# Reshaping a minibinder for GrpE, side chain by side chain

Our starting design is a 65-residue minibinder whose two helices lie against GrpE from Delftia acidovorans. All structures and binding effects here are computer predictions; none comes from a laboratory measurement.

The target sequence: MSEQNSNPLQDAAPEEIEAAMAANAADELQRLQTELAELKAKSAELADQFLRAKAEAENVRRRAEDEVSKARKFGIESFAESLLPVCDSLDAALAIQQATPEQLREGADATLRQLTSALERNKVVTINPAAGEKFDPNLHQAISMVPAQQEANTVVSVLQKGYLIADRILRPALVTVAQPQ

The starting binder: GAIEREIRRLERVYRRKARLLYRRIARLVSGAGGDPDRDILEIIETIEEALEPWRAIIRLKEMLQ

Structure prediction before any mutation:
């Protein structure tokens, strides 16, 4: 009857089994040590890459913040400059001594056109819904509901214009709204 | 008379609004207000408010024709 299994270590003297197991353990230890060293090197490389990427991202963010600040200051100065014709028109009204009502009306109309142009150039949009237009809570603020011969929840009158700058609301239009019948 | 006195009163109101406008523009440019959107809205409102006495003066002068 051949042996229960063919593993040479099962037939070996105790000293031979111990030596073979020690040799296998030493080989395994060396392989694990090599693998650990490789993983440590890779980890250090990734940590270094991460720190460099983080530093670069912070530099990019800081530069972007500086550019936004410069652009904001320039936009503010440009808006103020676009108002100079409006200021000139208002000053001209102060100097008028013998102006006729028609000349004063023409001056007021010119001032309004100059204001409208300055606002449009600087992305300021008027919120001034027409009577019958649907009430929009994103753009309008209803002060009261009033009886009117028009569809419920539509604008009846505008008490105060609203304004947007770019897509932000400076103030909503203050309106009255038709009540349900 | 009474119309001419009211015109002079409205001219003083107008001058006050016009002076306020320069201060509000200066605040926007300097950044002293801390909120450019509010400064811009106040400038718009000041200009609109200055036109009210101007239009009233027109109506009173039409009455004197």
């Amino acid at each position: 009857m051949s042996e229960q299994n063919s593993n040479p270590l099962q037939d070996a003297a105790p000293e031979e089994i111990e030596a073979a197991m020690a040799a296998n353990a030493a080989d395994e230890l060396q392989r694990l040590q090599t693998e650990l060293a490789e993983l440590k090197a890779k980890s250090a490389e990734l940590a270094d890459q991460f720190l460099r990427a983080k530093a670069e991202a912070e530099n990019v963010r800081r530069r972007a913040e500086d550019e936004v600040s410069k652009a904001r200051k320039f936009g503010i100065e440009s808006f103020a400059e676009s108002l100079l014709p409006v200021c000139d028109s208002l000053d001209a009204a102060l100097a008028i001594q013998q102006a006729t009502p028609e000349q004063l009306r023409e001056g007021a109309d010119a001032t309004l056109r100059q204001l409208t142009s300055a606002l449009e150039r600087n992305k300021v949009v008027t919120i001034n819904p027409a009577a019958g237009e649907k009430f929009d809570p994103n753009l309008h603020q209803a002060i009261s509901m009033v009886p009117a011969q028009q569809e419920a929840n539509t604008v009846v009158s505008v008490l105060q214009k609203g304004y947007l700058i770019a897509d932000r609301i400076l103030r909503p239009a203050l309106v009255t709204v038709a009540q349900p019948q | 008379g009474a119309i001419e006195r009211e015109i002079r009163r409205l001219e003083r109101v107008y001058r006050r609004k016009a002076r306020l406008l320069y201060r509000r523009i200066a605040r926007l440019v300097s950044g002293a207000g801390g909120d450019p959107d509010r400064d811009i809205l106040e400038i718009i409102e000041t200009i609109e408010e200055a036109l009210e006495p101007w239009r009233a003066i027109i109506r009173l002068k039409e009455m004197l024709q």

The binder's first helix runs past the target's Ile76, Phe79, Cys87 and Leu90. Its second lays Ile44, Ile47, Leu51 and Trp54 along a largely hydrophobic surface, while its Asp37, Glu48 and Glu62 form salt bridges with the target's Arg168, Arg171 and Arg105, respectively.

Every change is made to the binder. Each design is built from, and compared with, the best one so far, which we call the template.

## Isoleucine 25 to threonine

Problem: With isoleucine 25 changed to threonine, is binding to the target tightened or loosened?

Solution: Loosened, by the look of the prediction. In the binder's first helix, Ile25 rests against the target's Leu83, whereas Thr25 meets Ala80 instead. A smaller, more polar side chain is probably a poorer partner for this greasy patch. The template keeps isoleucine.

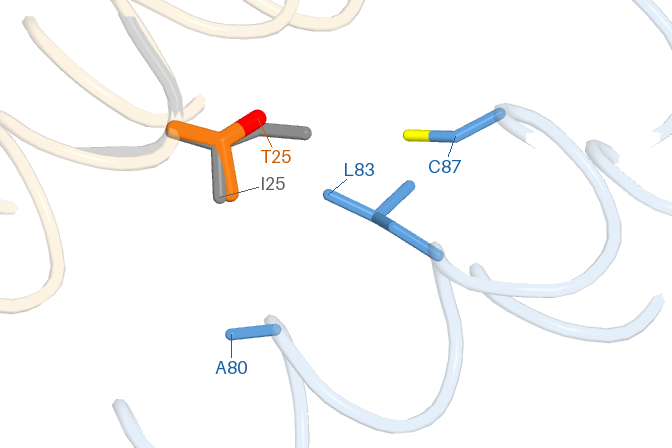
Isoleucine 25 to threonine beside the target's Ala80, Leu83 and Cys87, with the old side chain gray, the new one orange and target residues blue. Each close-up shows one of several predicted models, with close polar atoms joined by dashes; only those that persist from model to model count as bonds in the text.

## Aspartate 37 to threonine, isoleucine 40 to leucine

Problem: If we introduce aspartate 37 to threonine and isoleucine 40 to leucine, should we expect the binder to improve?

Solution: No, expect a decline. Early in the second helix, Thr37 offers the target's Arg168 a hydrogen bond where aspartate makes a salt bridge. Leu40 touches the target's Phe79 as isoleucine does, but the binder's Leu28 loses that ring. The missing charge pair may matter, though we cannot separate the changes. Neither is kept.

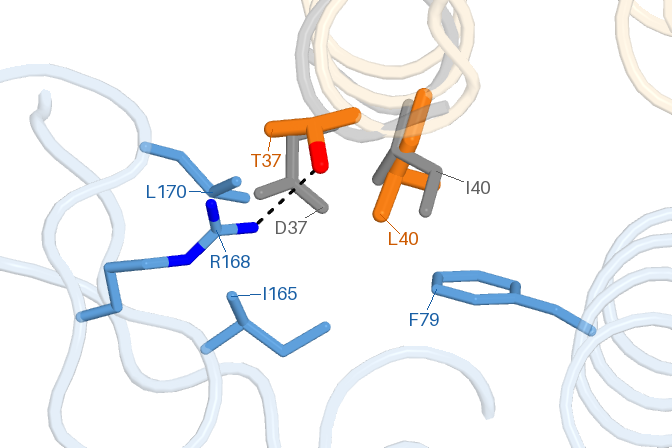
Aspartate 37 to threonine and isoleucine 40 to leucine, with the target's Phe79, Ile165, Arg168 and Leu170.

## Glutamate 48 to arginine

Problem: After changing glutamate 48 to arginine, does binding to the target go down?

Solution: No, it is predicted to stay level. Midway along the second helix, Arg48 gives up the salt bridge to the target's Arg171 and brings positive charge near its Lys161. However, the hydrogen bond to the target's Tyr163 survives, and the binder's Leu41 and Glu45 gain contact with that tyrosine, perhaps compensating. The template is unchanged.

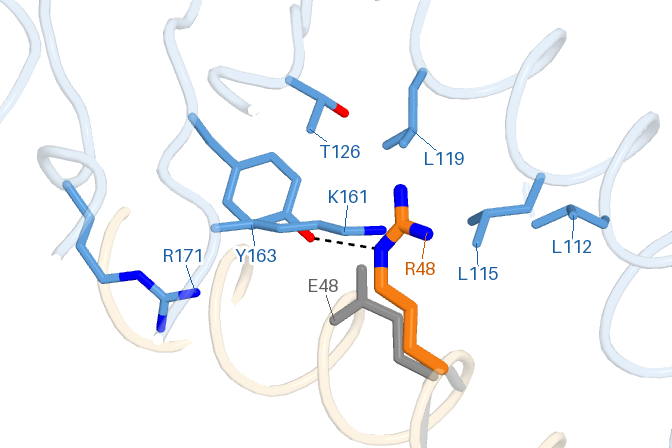
Glutamate 48 to arginine, with the target's Lys161, Tyr163 and Arg171 among the surrounding residues.

## Glutamate 48 to asparagine

Problem: Consider glutamate 48 to asparagine. Does it raise, lower or preserve binding?

Solution: It preserves it, in the model. The short, neutral Asn48 also loses the salt bridge while still hydrogen bonding to the target's Tyr163. Negative, positive and neutral side chains all fare alike, suggesting that charge matters little here. Glutamate stays.

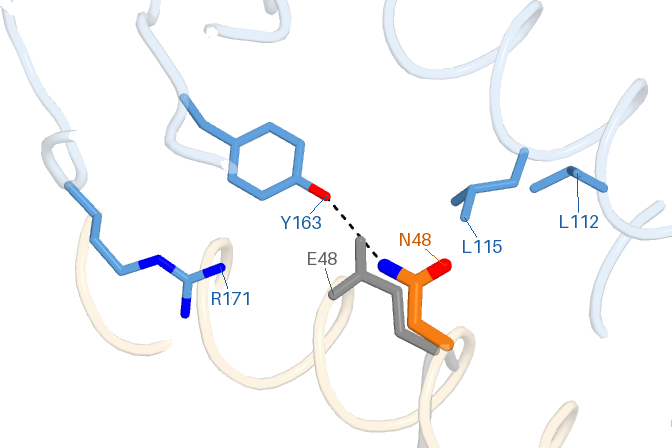
Glutamate 48 to asparagine beside the target's Leu112, Leu115, Tyr163 and Arg171.

## Tyrosine 22 to methionine, methionine 63 to glutamate

Problem: How would binding shift if the binder took on tyrosine 22 to methionine and methionine 63 to glutamate?

Solution: The prediction is that it would probably not shift. In the first helix, Tyr22 lies against the target's Cys87 and Asp91, hydrogen bonding to the latter. Met22 retains only Cys87, so that bond seems dispensable. Position 63, near the binder's end, has no lasting target contact either way. Neither change is adopted.

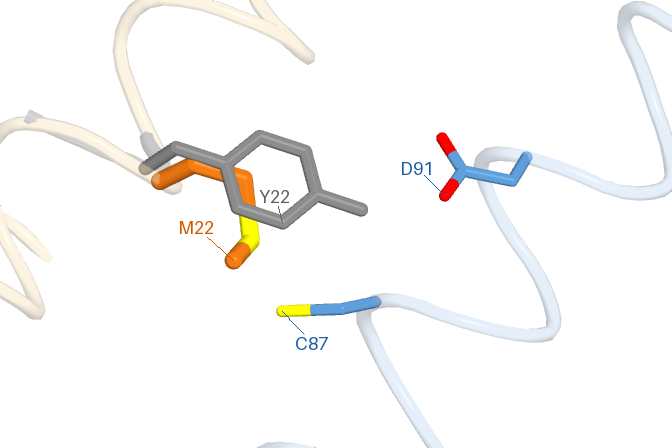
Tyrosine 22 to methionine next to the target's Cys87 and Asp91.

## Alanine 18 to arginine

Problem: Does alanine 18 to arginine tighten or loosen the binder's hold?

Solution: It tightens it, going by the prediction. Ala18, in the first helix, makes no consistent contact with the target. Arg18 reaches across to lie against the target's Leu90 and Leu94 and form a salt bridge with Asp91. Arginine seems well suited to an acid flanked by leucines, having a long hydrocarbon stem and a positive tip. The binder's Lys61 also gains a hydrogen bond to the backbone of the target's Gln97. This design becomes the template.

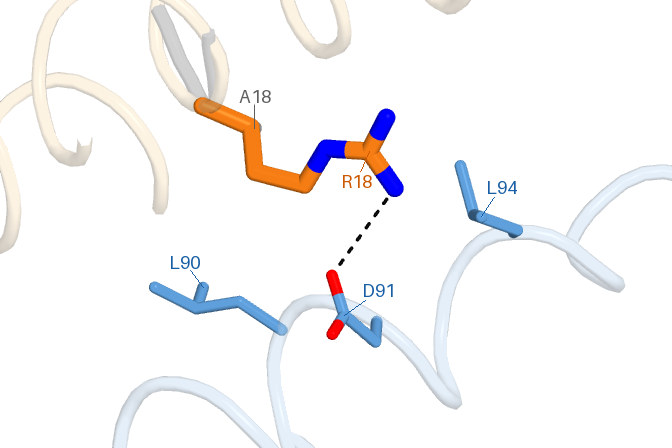
Alanine 18 to arginine with the target's Leu90, Asp91 and Leu94.

## Glutamate 11 to tyrosine, tyrosine 14 to lysine

Problem: Should we expect an improvement from glutamate 11 to tyrosine together with tyrosine 14 to lysine?

Solution: No, expect no meaningful change. In the first helix, Tyr14 contacts the target's Leu90 and Ala93 and hydrogen bonds to the Leu90 backbone; Lys14 trades all this for Leu94. Glu11 only grazes the target's Gln97, while Tyr11 brushes Ala93, Leu94, Ile96 and Leu104. The new ring may partly offset the lost one. The template stands.

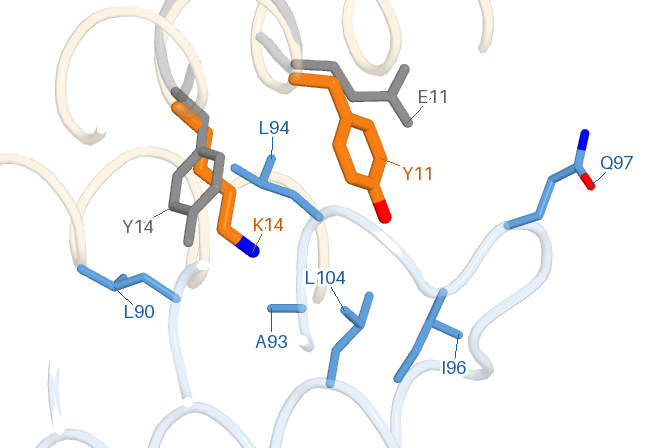
Glutamate 11 to tyrosine and tyrosine 14 to lysine, near the target's Leu90, Ala93, Leu94, Ile96, Gln97 and Leu104.

## Leucine 28 to phenylalanine, isoleucine 58 to lysine

Problem: Does binding drop after leucine 28 to phenylalanine and isoleucine 58 to lysine?

Solution: Yes, predicted binding goes down. Phe28, late in the first helix, keeps leucine's partners, the target's Ile76 and Phe79, but the binder's Pro36 loses Ile76. In the second helix, Lys58 retains the target's Leu104 and Arg105 and adds Pro101. Crowding by the ring could be responsible, as could placing a charge where a hydrophobic side chain sat. Both changes are dropped.

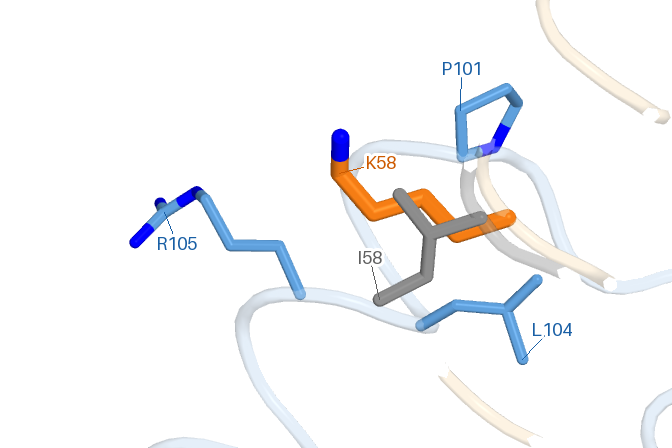
Isoleucine 58 to lysine beside the target's Pro101, Leu104 and Arg105.

## Leucine 28 to tyrosine, glutamate 62 to proline

Problem: Take leucine 28 to tyrosine with glutamate 62 to proline. Is binding raised, lowered or preserved?

Solution: Lowered, and the predicted fall is large. Tyr28 still meets the target's Ile76 and Phe79, and again the binder's Pro36 loses Ile76. Pro62 has no salt bridge to the target's Arg105, and the binder's Lys61 and Gln65 lose touch with the target's Pro101. Proline cannot donate a backbone hydrogen bond and may distort the helix end, so both ends of the interface could be suffering. We keep the template.

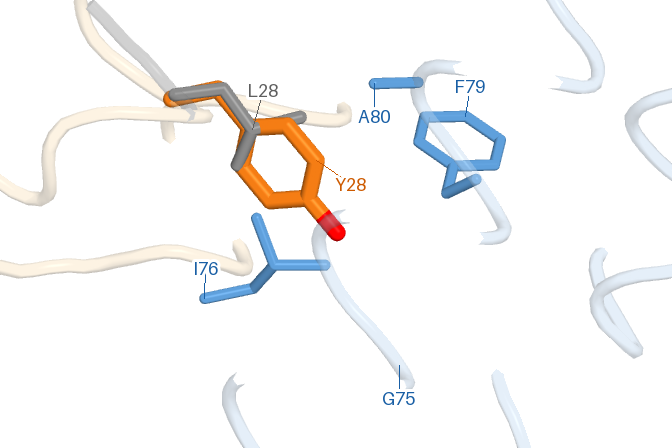
Leucine 28 to tyrosine among the target's Gly75, Ile76, Phe79 and Ala80.

## Valine 13 to isoleucine

Problem: How would binding respond to valine 13 to isoleucine?

Solution: Probably not at all, the model says. Neither side chain at this first-helix position holds a contact with the target, so the extra carbon appears to have nothing to offer the interface. Valine remains.

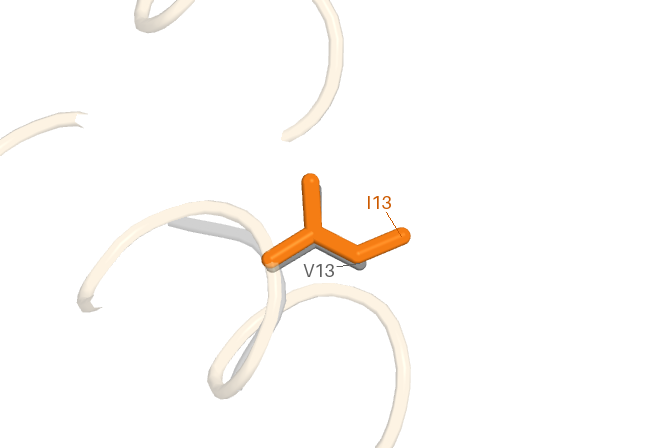
Valine 13 to isoleucine, with no target residue near enough to draw.

## Methionine 63 to glutamate

Problem: With methionine 63 to glutamate on its own, is binding tighter or looser?

Solution: Seemingly neither, as computed. Position 63 again stays out of steady contact with the target, which likely explains why a charge can replace a hydrophobic side chain here. The change is not carried forward.

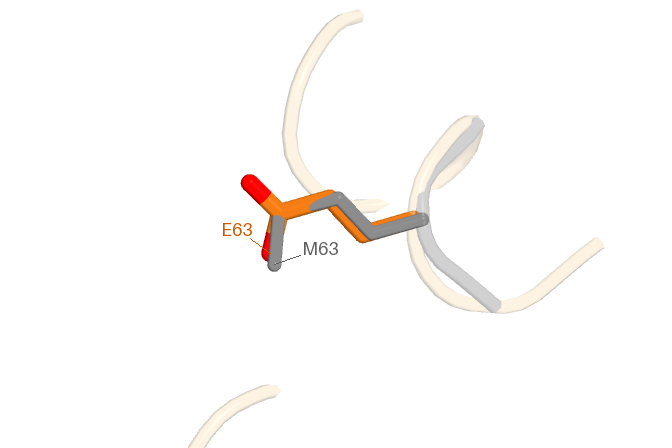
Methionine 63 to glutamate, with no target residue within drawing range.

## Glutamate 62 to lysine

Problem: If we introduce glutamate 62 to lysine, should the binder get better?

Solution: No, expect much the same binding. Lys62 keeps the contact with the target's Pro101 but loses the salt bridge to Arg105. That bridge appears optional, so its loss alone is unlikely to explain the large fall in the design containing Pro62. The template keeps glutamate.

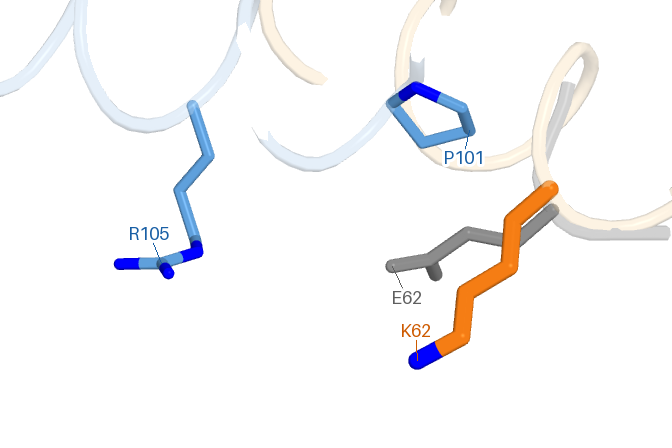
Glutamate 62 to lysine next to the target's Pro101 and Arg105.

## Aspartate 37 to arginine, tryptophan 54 to tyrosine

Problem: After aspartate 37 to arginine and tryptophan 54 to tyrosine, is binding reduced?

Solution: Yes, it is predicted to decrease. Arg37 gains a hydrogen bond to the backbone of the target's Ile169, but replaces the salt bridge to Arg168 with neighboring positive charges. In the second helix, Tyr54 preserves tryptophan's hydrogen bond to the backbone of the target's Leu104, yet the smaller ring no longer reaches Leu90 or Gly107. Repulsion, poorer filling or both could be the cause. Neither change is retained.

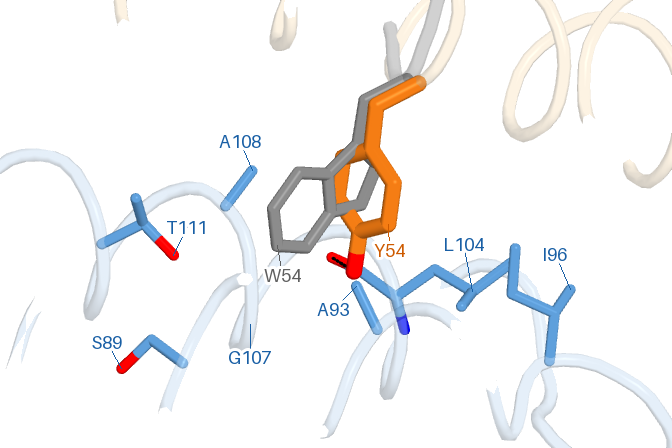
Tryptophan 54 to tyrosine, with the target's Ala93, Leu104, Gly107, Ala108 and Thr111 among its neighbors.

## Leucine 28 to valine, proline 36 to leucine

Problem: Consider leucine 28 to valine plus proline 36 to leucine. Does binding rise, fall or hold?

Solution: It falls steeply in the prediction. The shorter Val28 keeps the target's Ile76 but misses Phe79. Leu36 touches Ile76 just as proline does, though proline's rigidity may help start the second helix. Far away, the binder's Lys61 loses the target's Gln97 and Pro101, hinting at a wider shift. We cannot apportion the effect, and the template stays.

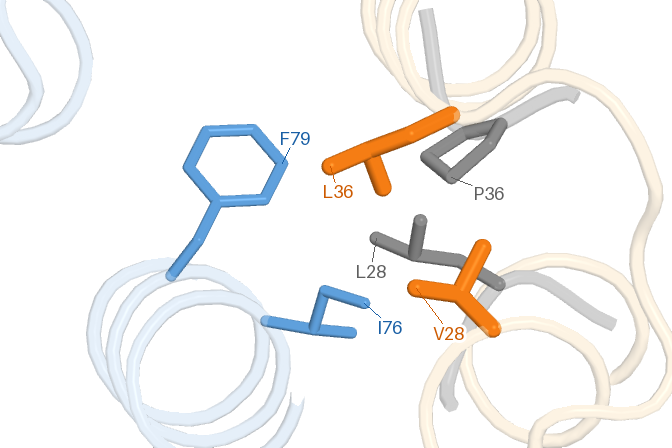
Leucine 28 to valine and proline 36 to leucine beside the target's Ile76 and Phe79.

## Tyrosine 14 to phenylalanine, isoleucine 40 to arginine

Problem: How would binding shift with tyrosine 14 to phenylalanine and isoleucine 40 to arginine?

Solution: It would probably strengthen, according to the model. Phe14 gives up the hydrogen bond to the target's Leu90 backbone but adds Leu94 to its contacts with Leu90 and Ala93. The binder's Arg18 now hydrogen bonds to the backbones of the target's Leu90 and Asp91, perhaps taking over from the departed hydroxyl. Arg40 keeps the target's Phe79 and adds Ile165, despite nearing the positive Arg168. Broader packing may outweigh that repulsion and the binder's lost contacts at Ile25 and Lys61, though neither change can be credited alone. Both enter the template.

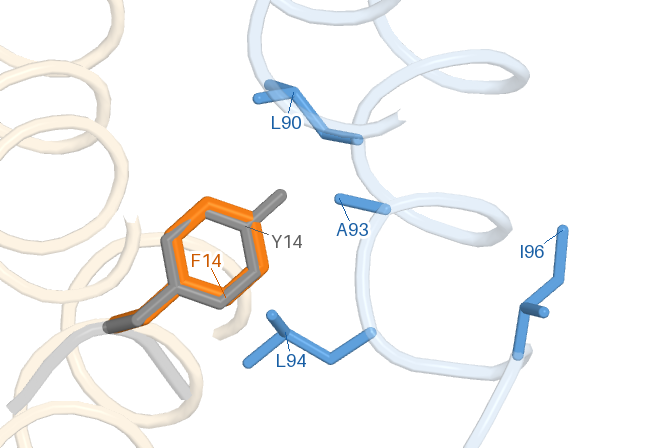
Tyrosine 14 to phenylalanine with the target's Leu90, Ala93, Leu94 and Ile96.

## The resulting binder

The best design combines alanine 18 to arginine, tyrosine 14 to phenylalanine and isoleucine 40 to arginine. It is predicted to bind far better than the starting design, and its interface is modelled with confidence.

Its sequence: GAIEREIRRLERVFRRKRRLLYRRIARLVSGAGGDPDRDRLEIIETIEEALEPWRAIIRLKEMLQ

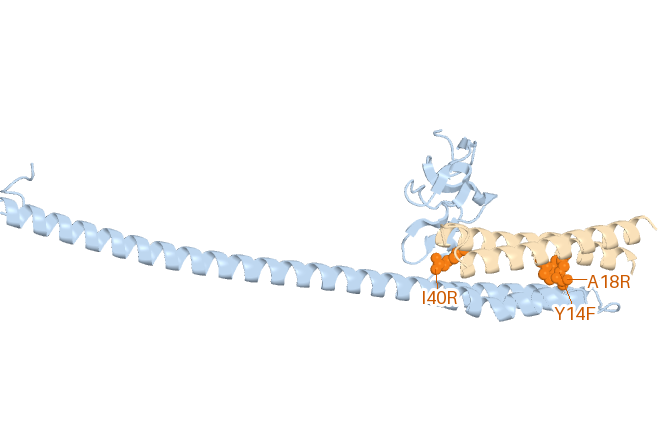
The final complex, with the target pale blue, the binder pale orange and side chains that differ from the start as orange spheres.

## What GrpE wants from a binder

The predictions favor covering the target's Leu90, Asp91 and Leu94 closely. Arginine at binder position 18 has the clearest support, supplying both packing and a salt bridge. Phenylalanine at 14 and arginine at 40 are favored as a pair.

The modelled interface also rests on the binder's hydrophobic Leu28, Ile44, Ile47, Leu51, Trp54 and Ile58, and position 25 prefers isoleucine to threonine. Every design that replaces Leu28, Pro36, Asp37, Trp54 or Ile58 fares worse, although always with a second change present. The cautious course is to keep them, avoiding a bigger or smaller side chain at 28, loss of the negative charge at 37, and proline at 62.

There is more freedom elsewhere. The binder's salt bridges at 48 and 62 and its hydrogen bond at 22 appear expendable, and positions 13 and 63 tolerate the changes tried. Overall, the predictions favor well-fitted hydrophobic side chains along both helices, with a long, positive one reaching the target's Asp91.